Engineer: Which surface does this minibinder cover on its target, a nuclear transport factor 2 family protein from Pseudomonadota?

The target sequence is MPTSQDTDVSALRALAQTYFDAAYEMDAEKFASIFHPSSSVTKVAENGTLSVTPIANWLAAVRSAKAPQQQGSQREDQILLIDAESDLALVKVKLRVPPRSFTDLLSCLKVNGSWKIAQKVMTSNA

The starting binder is SKREEKKKEIKKLVAALIIPGIDDVPEITKLFIKIVDNGATVEEAKEYKDYFIDQGKTAREIKKELRKILREYERRNQ

Predicted starting complex, target first:
Amino acid sequence: MPTSQDTDVSALRALAQTYFDAAYEMDAEKFASIFHPSSSVTKVAENGTLSVTPIANWLAAVRSAKAPQQQGSQREDQILLIDAESDLALVKVKLRVPPRSFTDLLSCLKVNGSWKIAQKVMTSNA
Amino acid sequence: SKREEKKKEIKKLVAALIIPGIDDVPEITKLFIKIVDNGATVEEAKEYKDYFIDQGKTAREIKKELRKILREYERRNQ
């Protein structure tokens, strides 16, 4: 019989796969399905300050971007870590969005029985 | 107004810069708006934006290049 931990890890792997597919396709609706509406994307800006982008603004950017799929880019998706405890998880991923590669920390919460990304923190460089 | 419509189009077009991680999007947007105000088309602005993404330019490099482009358009308007 699978444990609650096994079920949560399986759901978080599925969340990560949706994340990778959404990034490859630039599919804002796939991203919206796994991000909480109150979430944001955070990185260190070029000038050293913290850049915080509300998810609605980040999704608008996704709708305007060329998809790696349209460019024929090869996928380099990697799950580096899934660390789940109760209703909290950290999912660390690496992926390519040409011409750059990114490492993302996806801080996830289980909200009404569903895992959602509450915060994305990402590298600023390739 | 026609100017306000162009501003909205530029804001949409440069929002895409967030995804490849290009910072300081508000300042870059202001520079693009000035270039269009000085005679560039929205399509030319899109071509510059796509070029910067394709070349992997940083926000600093983009701002530097846009300021040079803006000076050229300003010169043409004298």

Analyst: It covers a largely hydrophobic patch on a helix and a nearby loop, along with charged residues on adjoining strands and loops. All structures and outcomes here are computed, by comparing predicted interfaces, and none is measured.

Engineer: The first candidate carries T58S and A59S. Binder T58, in a loop, grazes target E46, and A59, in helix 4, hydrogen-bonds to it through the backbone. Can this pair out-bind the start?

Analyst: Yes, it is predicted to, and both mutations carry forward. The serines make the same contacts as the residues they replace, so the contacts do not explain the gain.

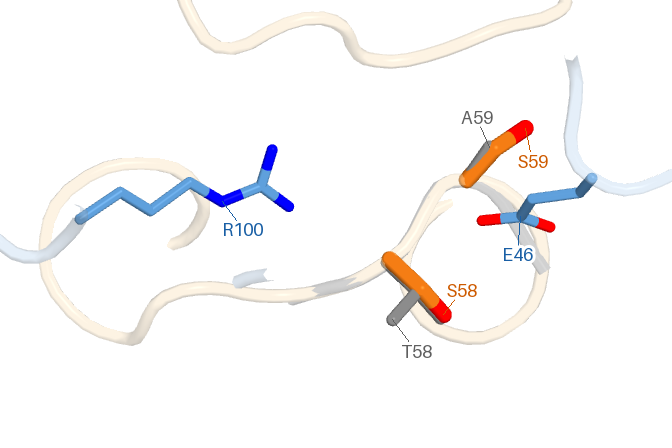
T58S and A59S near target E46 and R100, with old side chains gray, new ones orange and target residues blue. In every panel, a dashed line is a polar contact in that particular model; the description keeps to bonds found in a majority of the models.

Engineer: Binder D54, in helix 3, lightly touches target K66, Q71 and P99, while S58 grazes target E46. Does D54V with S58H bind less or more avidly than the best design so far?

Analyst: Far less avidly, by prediction, and without a reliable pose. Losing a negative charge near target K66 may hurt, but the bulkier histidine could also be responsible.

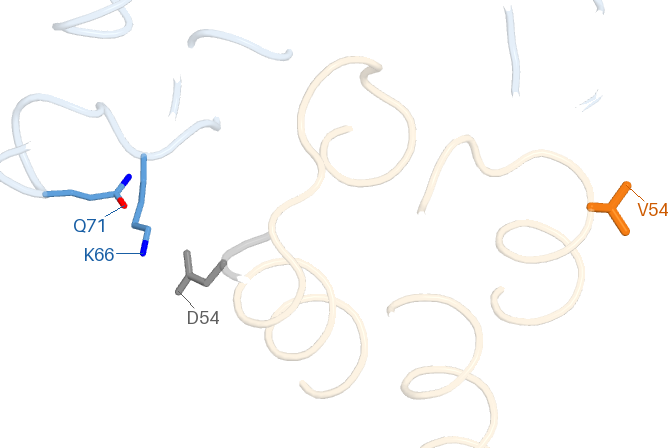
D54V laid onto the earlier design's pose, beside target K66 and Q71.

Engineer: Binder E44, in helix 3, has no steady contact with the target. Would dropping E44Q mean missing a better binder?

Analyst: No, predicted binding is about the same, so E44 stays. Glutamine finds no lasting partner either, which suggests this charge matters little to the interface.

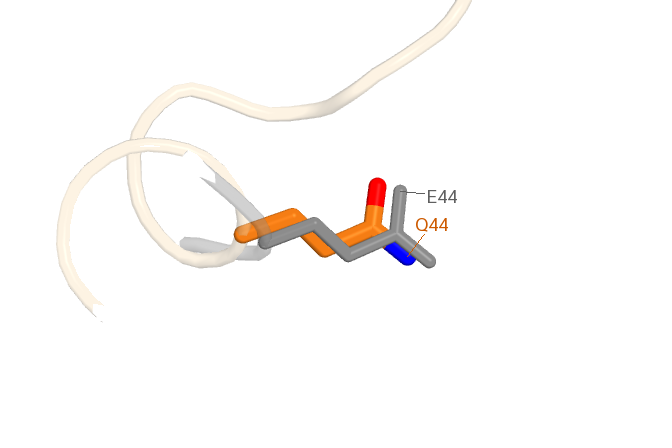
E44Q, with no target residue close enough to be drawn.

Engineer: Binder loop residue D23 forms a salt bridge with target K43, rests against A45 and hydrogen-bonds to the backbone of E46, close to that residue's negative charge. Binder D50, in helix 3, now only brushes target K66. Can D23N with D50Q be regarded as beneficial?

Analyst: No, it is computed to be highly detrimental, and the binder's placement becomes uncertain. Both acids become neutral amides, which probably weakens their attraction to the target's lysines.

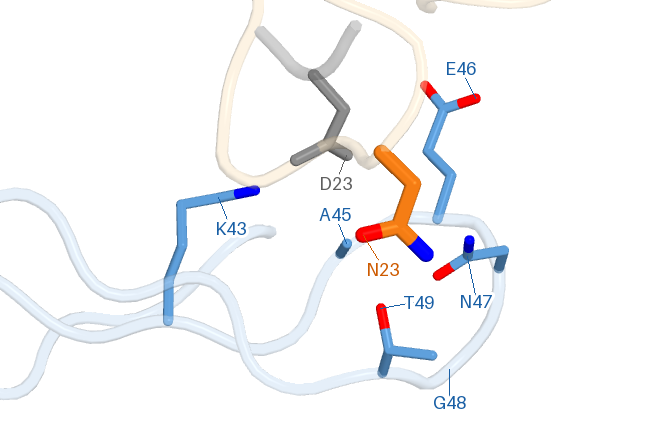
D23N overlaid on the earlier design's pose, near target K43, A45 and E46.

Engineer: D23E lengthens the binder acid that meets target K43, A45 and E46. Can it out-bind the best design so far?

Analyst: No, it is predicted to fall far short. Glutamate keeps the salt bridge to K43 and the contact with A45, but loses the hydrogen bond to the E46 backbone. Charge alone seems insufficient, and aspartate's shorter reach probably suits this site.

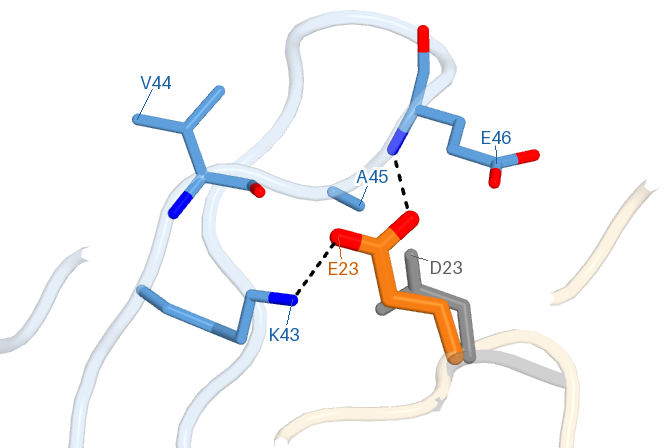
D23E beside target K43, A45 and E46.

Engineer: Binder P20, in helix 1, lies against target R100 and makes a backbone hydrogen bond to it. With P20V plus D23N, at the salt bridge to target K43, is binding less or more avid?

Analyst: Much less avid in the prediction, with no dependable pose. The lost charge is a plausible cause, though removing proline's rigid ring may contribute.

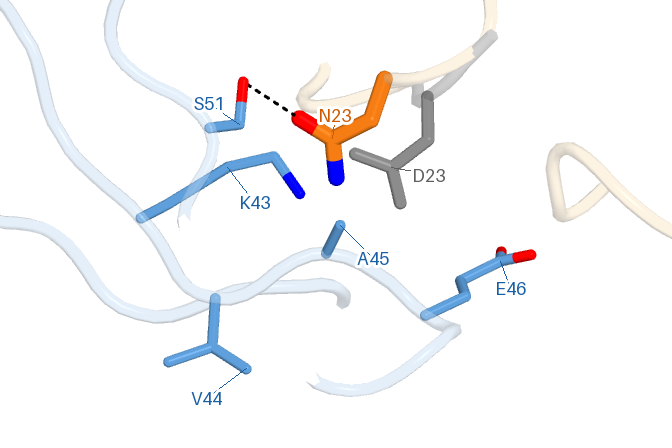
D23N with target K43, A45, E46 and S51.

Engineer: Binder A16, in helix 1, nestles against target S64 and A65. If I set A16M aside, do I miss a better binder?

Analyst: No, drop it. Predicted binding declines sharply, and no clear placement emerges. Alanine probably lets the two helices approach closely, leaving no room for methionine.

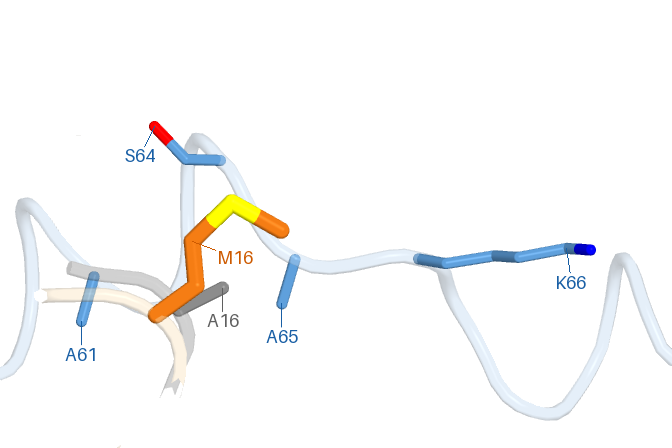
A16M near target A61, S64, A65 and K66.

Engineer: Binder I18, in helix 1, leans on target A61. Is I18M beneficial when combined with D23N, which alters the partner of target K43?

Analyst: No, the pair is predicted to be very harmful, leaving the pose unresolved. Every candidate containing D23N has fared badly, which casts suspicion on it, but the effect of I18M alone is unknown.

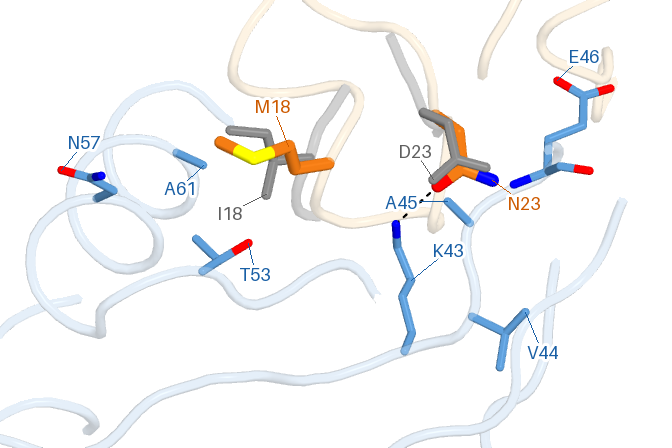
D23N and I18M with target K43, A45, E46 and A61.

Engineer: Binder K12, in helix 1, makes a backbone hydrogen bond to target S64, and binder D54 skims target K66, Q71 and P99. Can K12I with D54V beat the best design so far?

Analyst: No, its modelled binding falls far short, without a trustworthy pose. D54V is again a suspect, although losing the lysine could matter too.

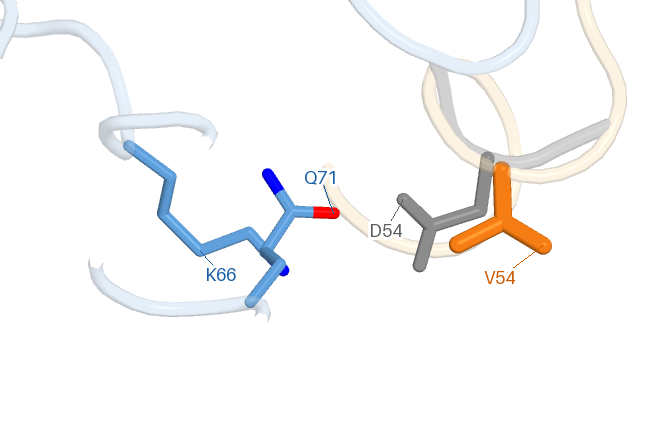
D54V placed on the earlier design's pose, near target K66 and Q71.

Engineer: Binder I19, in helix 1, sits against target M26, W58, A61 and V62. Binder Q55, in helix 3, has no steady target contact. Does I19V with Q55N bind less or more avidly?

Analyst: More avidly, the prediction says, and both are kept. V19 retains those contacts except W58, and N55 just reaches target P99. A backbone hydrogen bond to target R100 also shifts from binder P20 to I53. The smaller valine may let the binder settle differently on the hydrophobic patch, but neither mutation can take sole credit.

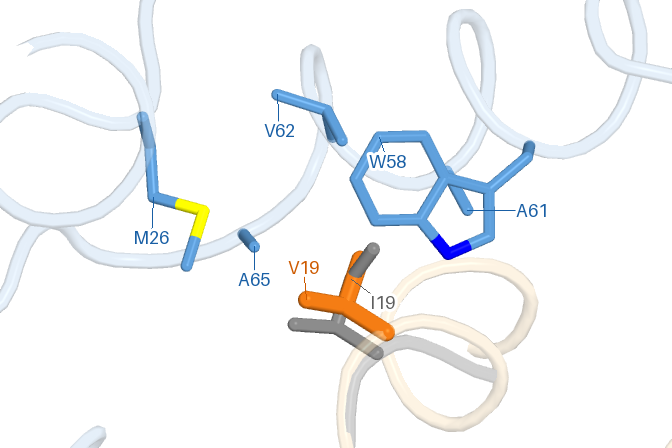
I19V among target M26, W58, A61, V62 and A65.

Engineer: Binder P20 now simply rests on target R100, and binder K49, in helix 3, grazes target S64. Would discarding P20G with K49R cost me a better binder?

Analyst: No, discard it, as computed binding declines steeply. G20 makes a backbone hydrogen bond to R100, and R49 still grazes S64. Contacts with target A65 and E46 appear, but binder D50 loses its packing against target K66, and binder I53 its bond to R100. Glycine may leave the helix too flexible and the surface poorly filled, though its effect is not isolated.

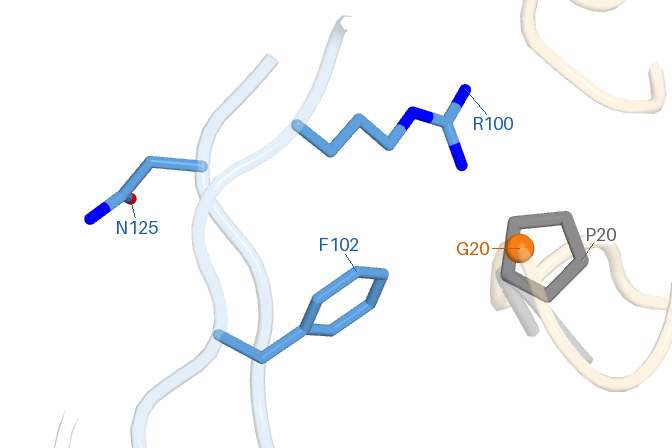
P20G near target R100, F102 and N125.

Engineer: In the best design so far, binder D50 lies against target K66. Can D50S be considered helpful for engaging the target?

Analyst: No, it is predicted to be strongly detrimental, and the binder cannot be placed with confidence. Serine is shorter and neutral, so this single mutation suggests that an acid within reach of K66 matters.

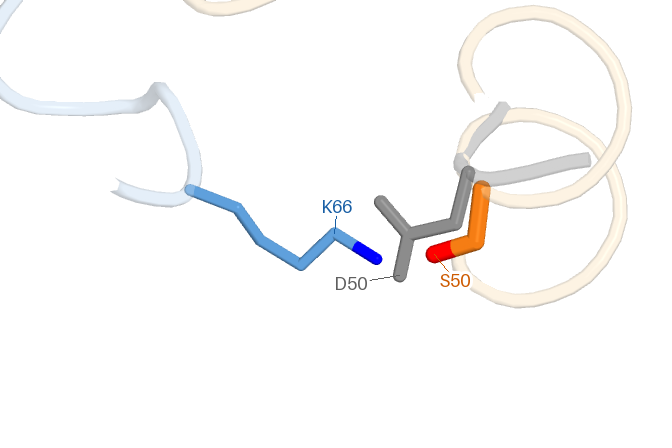
D50S superimposed on the earlier design's pose, beside target K66.

Engineer: Binder P20 rests on target R100, which binder F52, in helix 3, only skims. Can P20V with F52I out-bind the best design so far?

Analyst: No, it falls short in the prediction. Both new residues touch R100 much as before, but binder D50 no longer sits against target K66. That indirect loss may account for the decline.

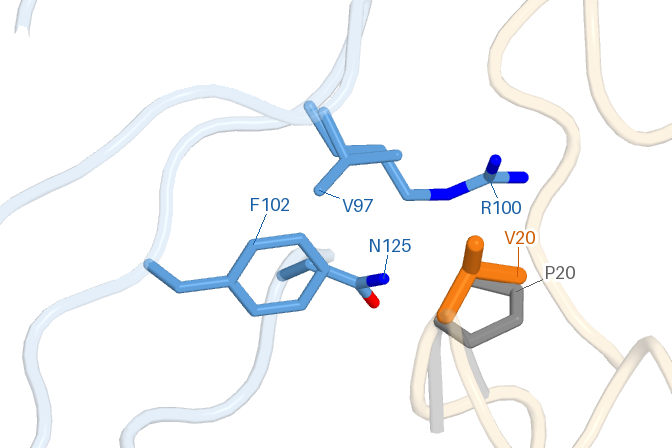
P20V with target V97, R100 and F102.

Engineer: Binder I18 contacts target A61, and binder V19 contacts target M26, A61 and V62. Is binding less or more avid with I18N and V19L?

Analyst: It is expected to be far less avid, and the pose is uncertain. Asparagine brings a polar group to a nonpolar contact, while leucine branches differently from valine and isoleucine. Either could spoil the fit.

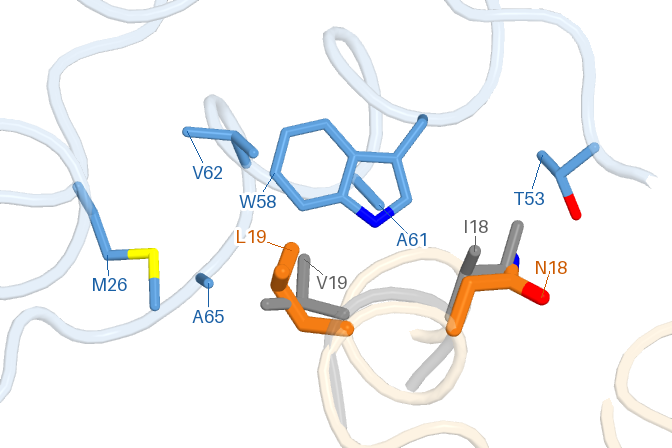
I18N and V19L near target M26, W58, A61 and V62.

Engineer: P20Y replaces the binder proline that rests on target R100. Would leaving it out mean missing a better binder?

Analyst: Yes, keep it, as it is predicted to bind better. Y20 lies against target A65, V97 and R100 and hydrogen-bonds to the backbone of K66. Binder V19 gains contact with target A65 and binder R60 a backbone hydrogen bond to target E46, while binder I18 loses its contact with A61. Tyrosine's ring and hydroxyl probably span a space that proline, glycine and valine cannot.

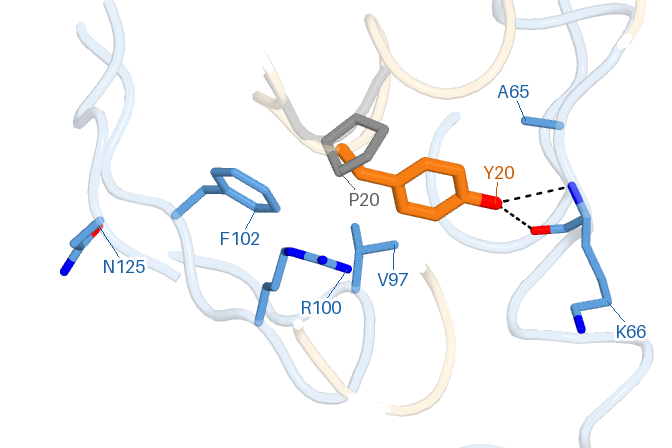
P20Y among target A65, K66, V97 and R100.

Engineer: Binder K49 makes only glancing contact with target S64. Can K49L be regarded as beneficial?

Analyst: Yes, it benefits modelled binding and carries forward. L49 has no steady target contact, but binder I18 returns to target A61. The effect is probably indirect, perhaps through the binder's own packing, since leucine suits helices and hydrophobic neighbors.

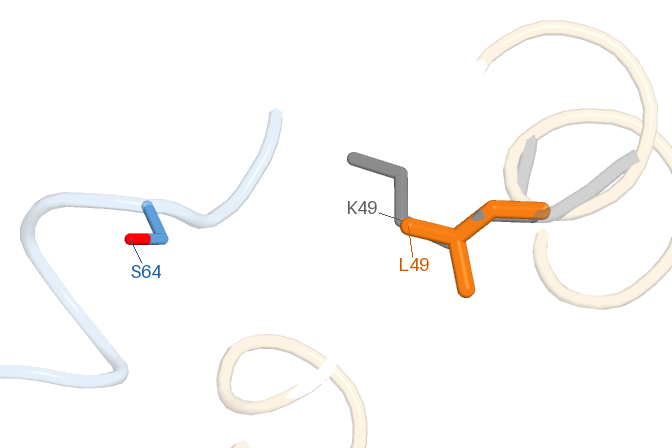
K49L near target S64.

Engineer: I18V trims the binder side chain that meets target A61. Can it out-bind the best design so far?

Analyst: No, the prediction is roughly a tie, so I18 stays. Valine still reaches A61, which suggests isoleucine's extra carbon adds little.

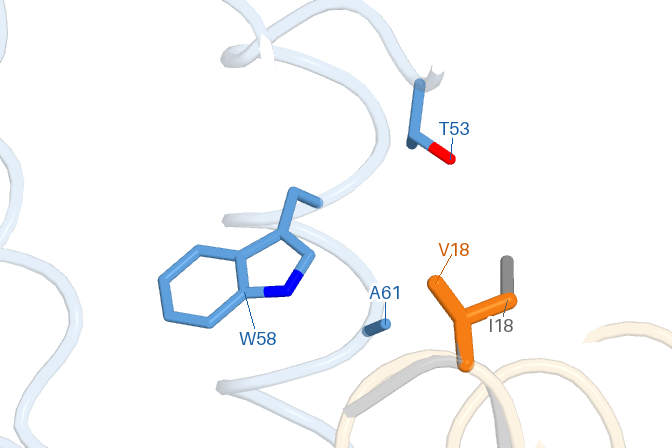
I18V beside target T53, W58 and A61.

Engineer: Binder loop residue K57 hydrogen-bonds through its backbone to target R100. Does K57R bind less or more avidly?

Analyst: About equally avidly, as computed, so K57 stays. Arginine preserves the positive charge and the backbone bond, which probably explains the tie.

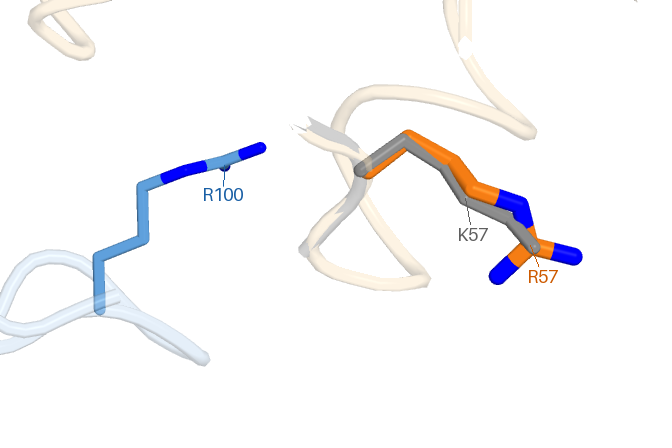
K57R beside target R100.

Engineer: Which design comes out best overall?

Analyst: The one carrying I19V, P20Y, K49L, Q55N, T58S and A59S. It is predicted to bind far better than the start, with a confidently modelled interface.

Its sequence is SKREEKKKEIKKLVAALIVYGIDDVPEITKLFIKIVDNGATVEEAKEYLDYFIDNGKSSREIKKELRKILREYERRNQ

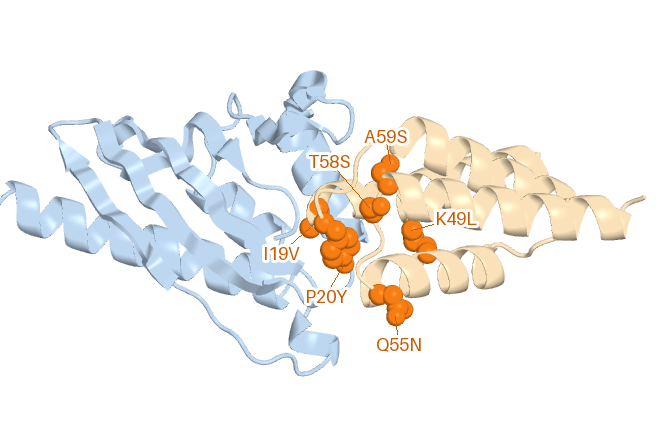
The whole final complex, with the target pale blue, the binder pale orange and side chains that differ from the start as orange spheres.

Engineer: What does this target want from a binder?

Analyst: The predictions favor a closely fitted helix 1. That means a small alanine at binder position 16 against target S64 and A65, and isoleucine or valine at 18 against target A61. Valine at 19, adopted together with N55, covers target M26, A61, V62 and A65. Tyrosine at 20 reaches from target V97 and R100 to the K66 backbone.

They also favor acids facing the target's lysines. Binder D23 pairs with target K43, and in the final design binder D50 and D54 both form salt bridges with target K66, although D54 is never mutated alone. The binder's backbone supplies further hydrogen bonds: K12 to target S64, G21 to target K43, I53 and K57 to target R100, and S59 and R60 to target E46.

The clearest things to avoid in the binder are methionine's bulk at 16, the longer acid at 23 and a short, neutral serine at 50. Paired mutations also caution, less conclusively, against neutralizing 23 or 54, a polar residue at 18, leucine at 19, and glycine or valine at 20.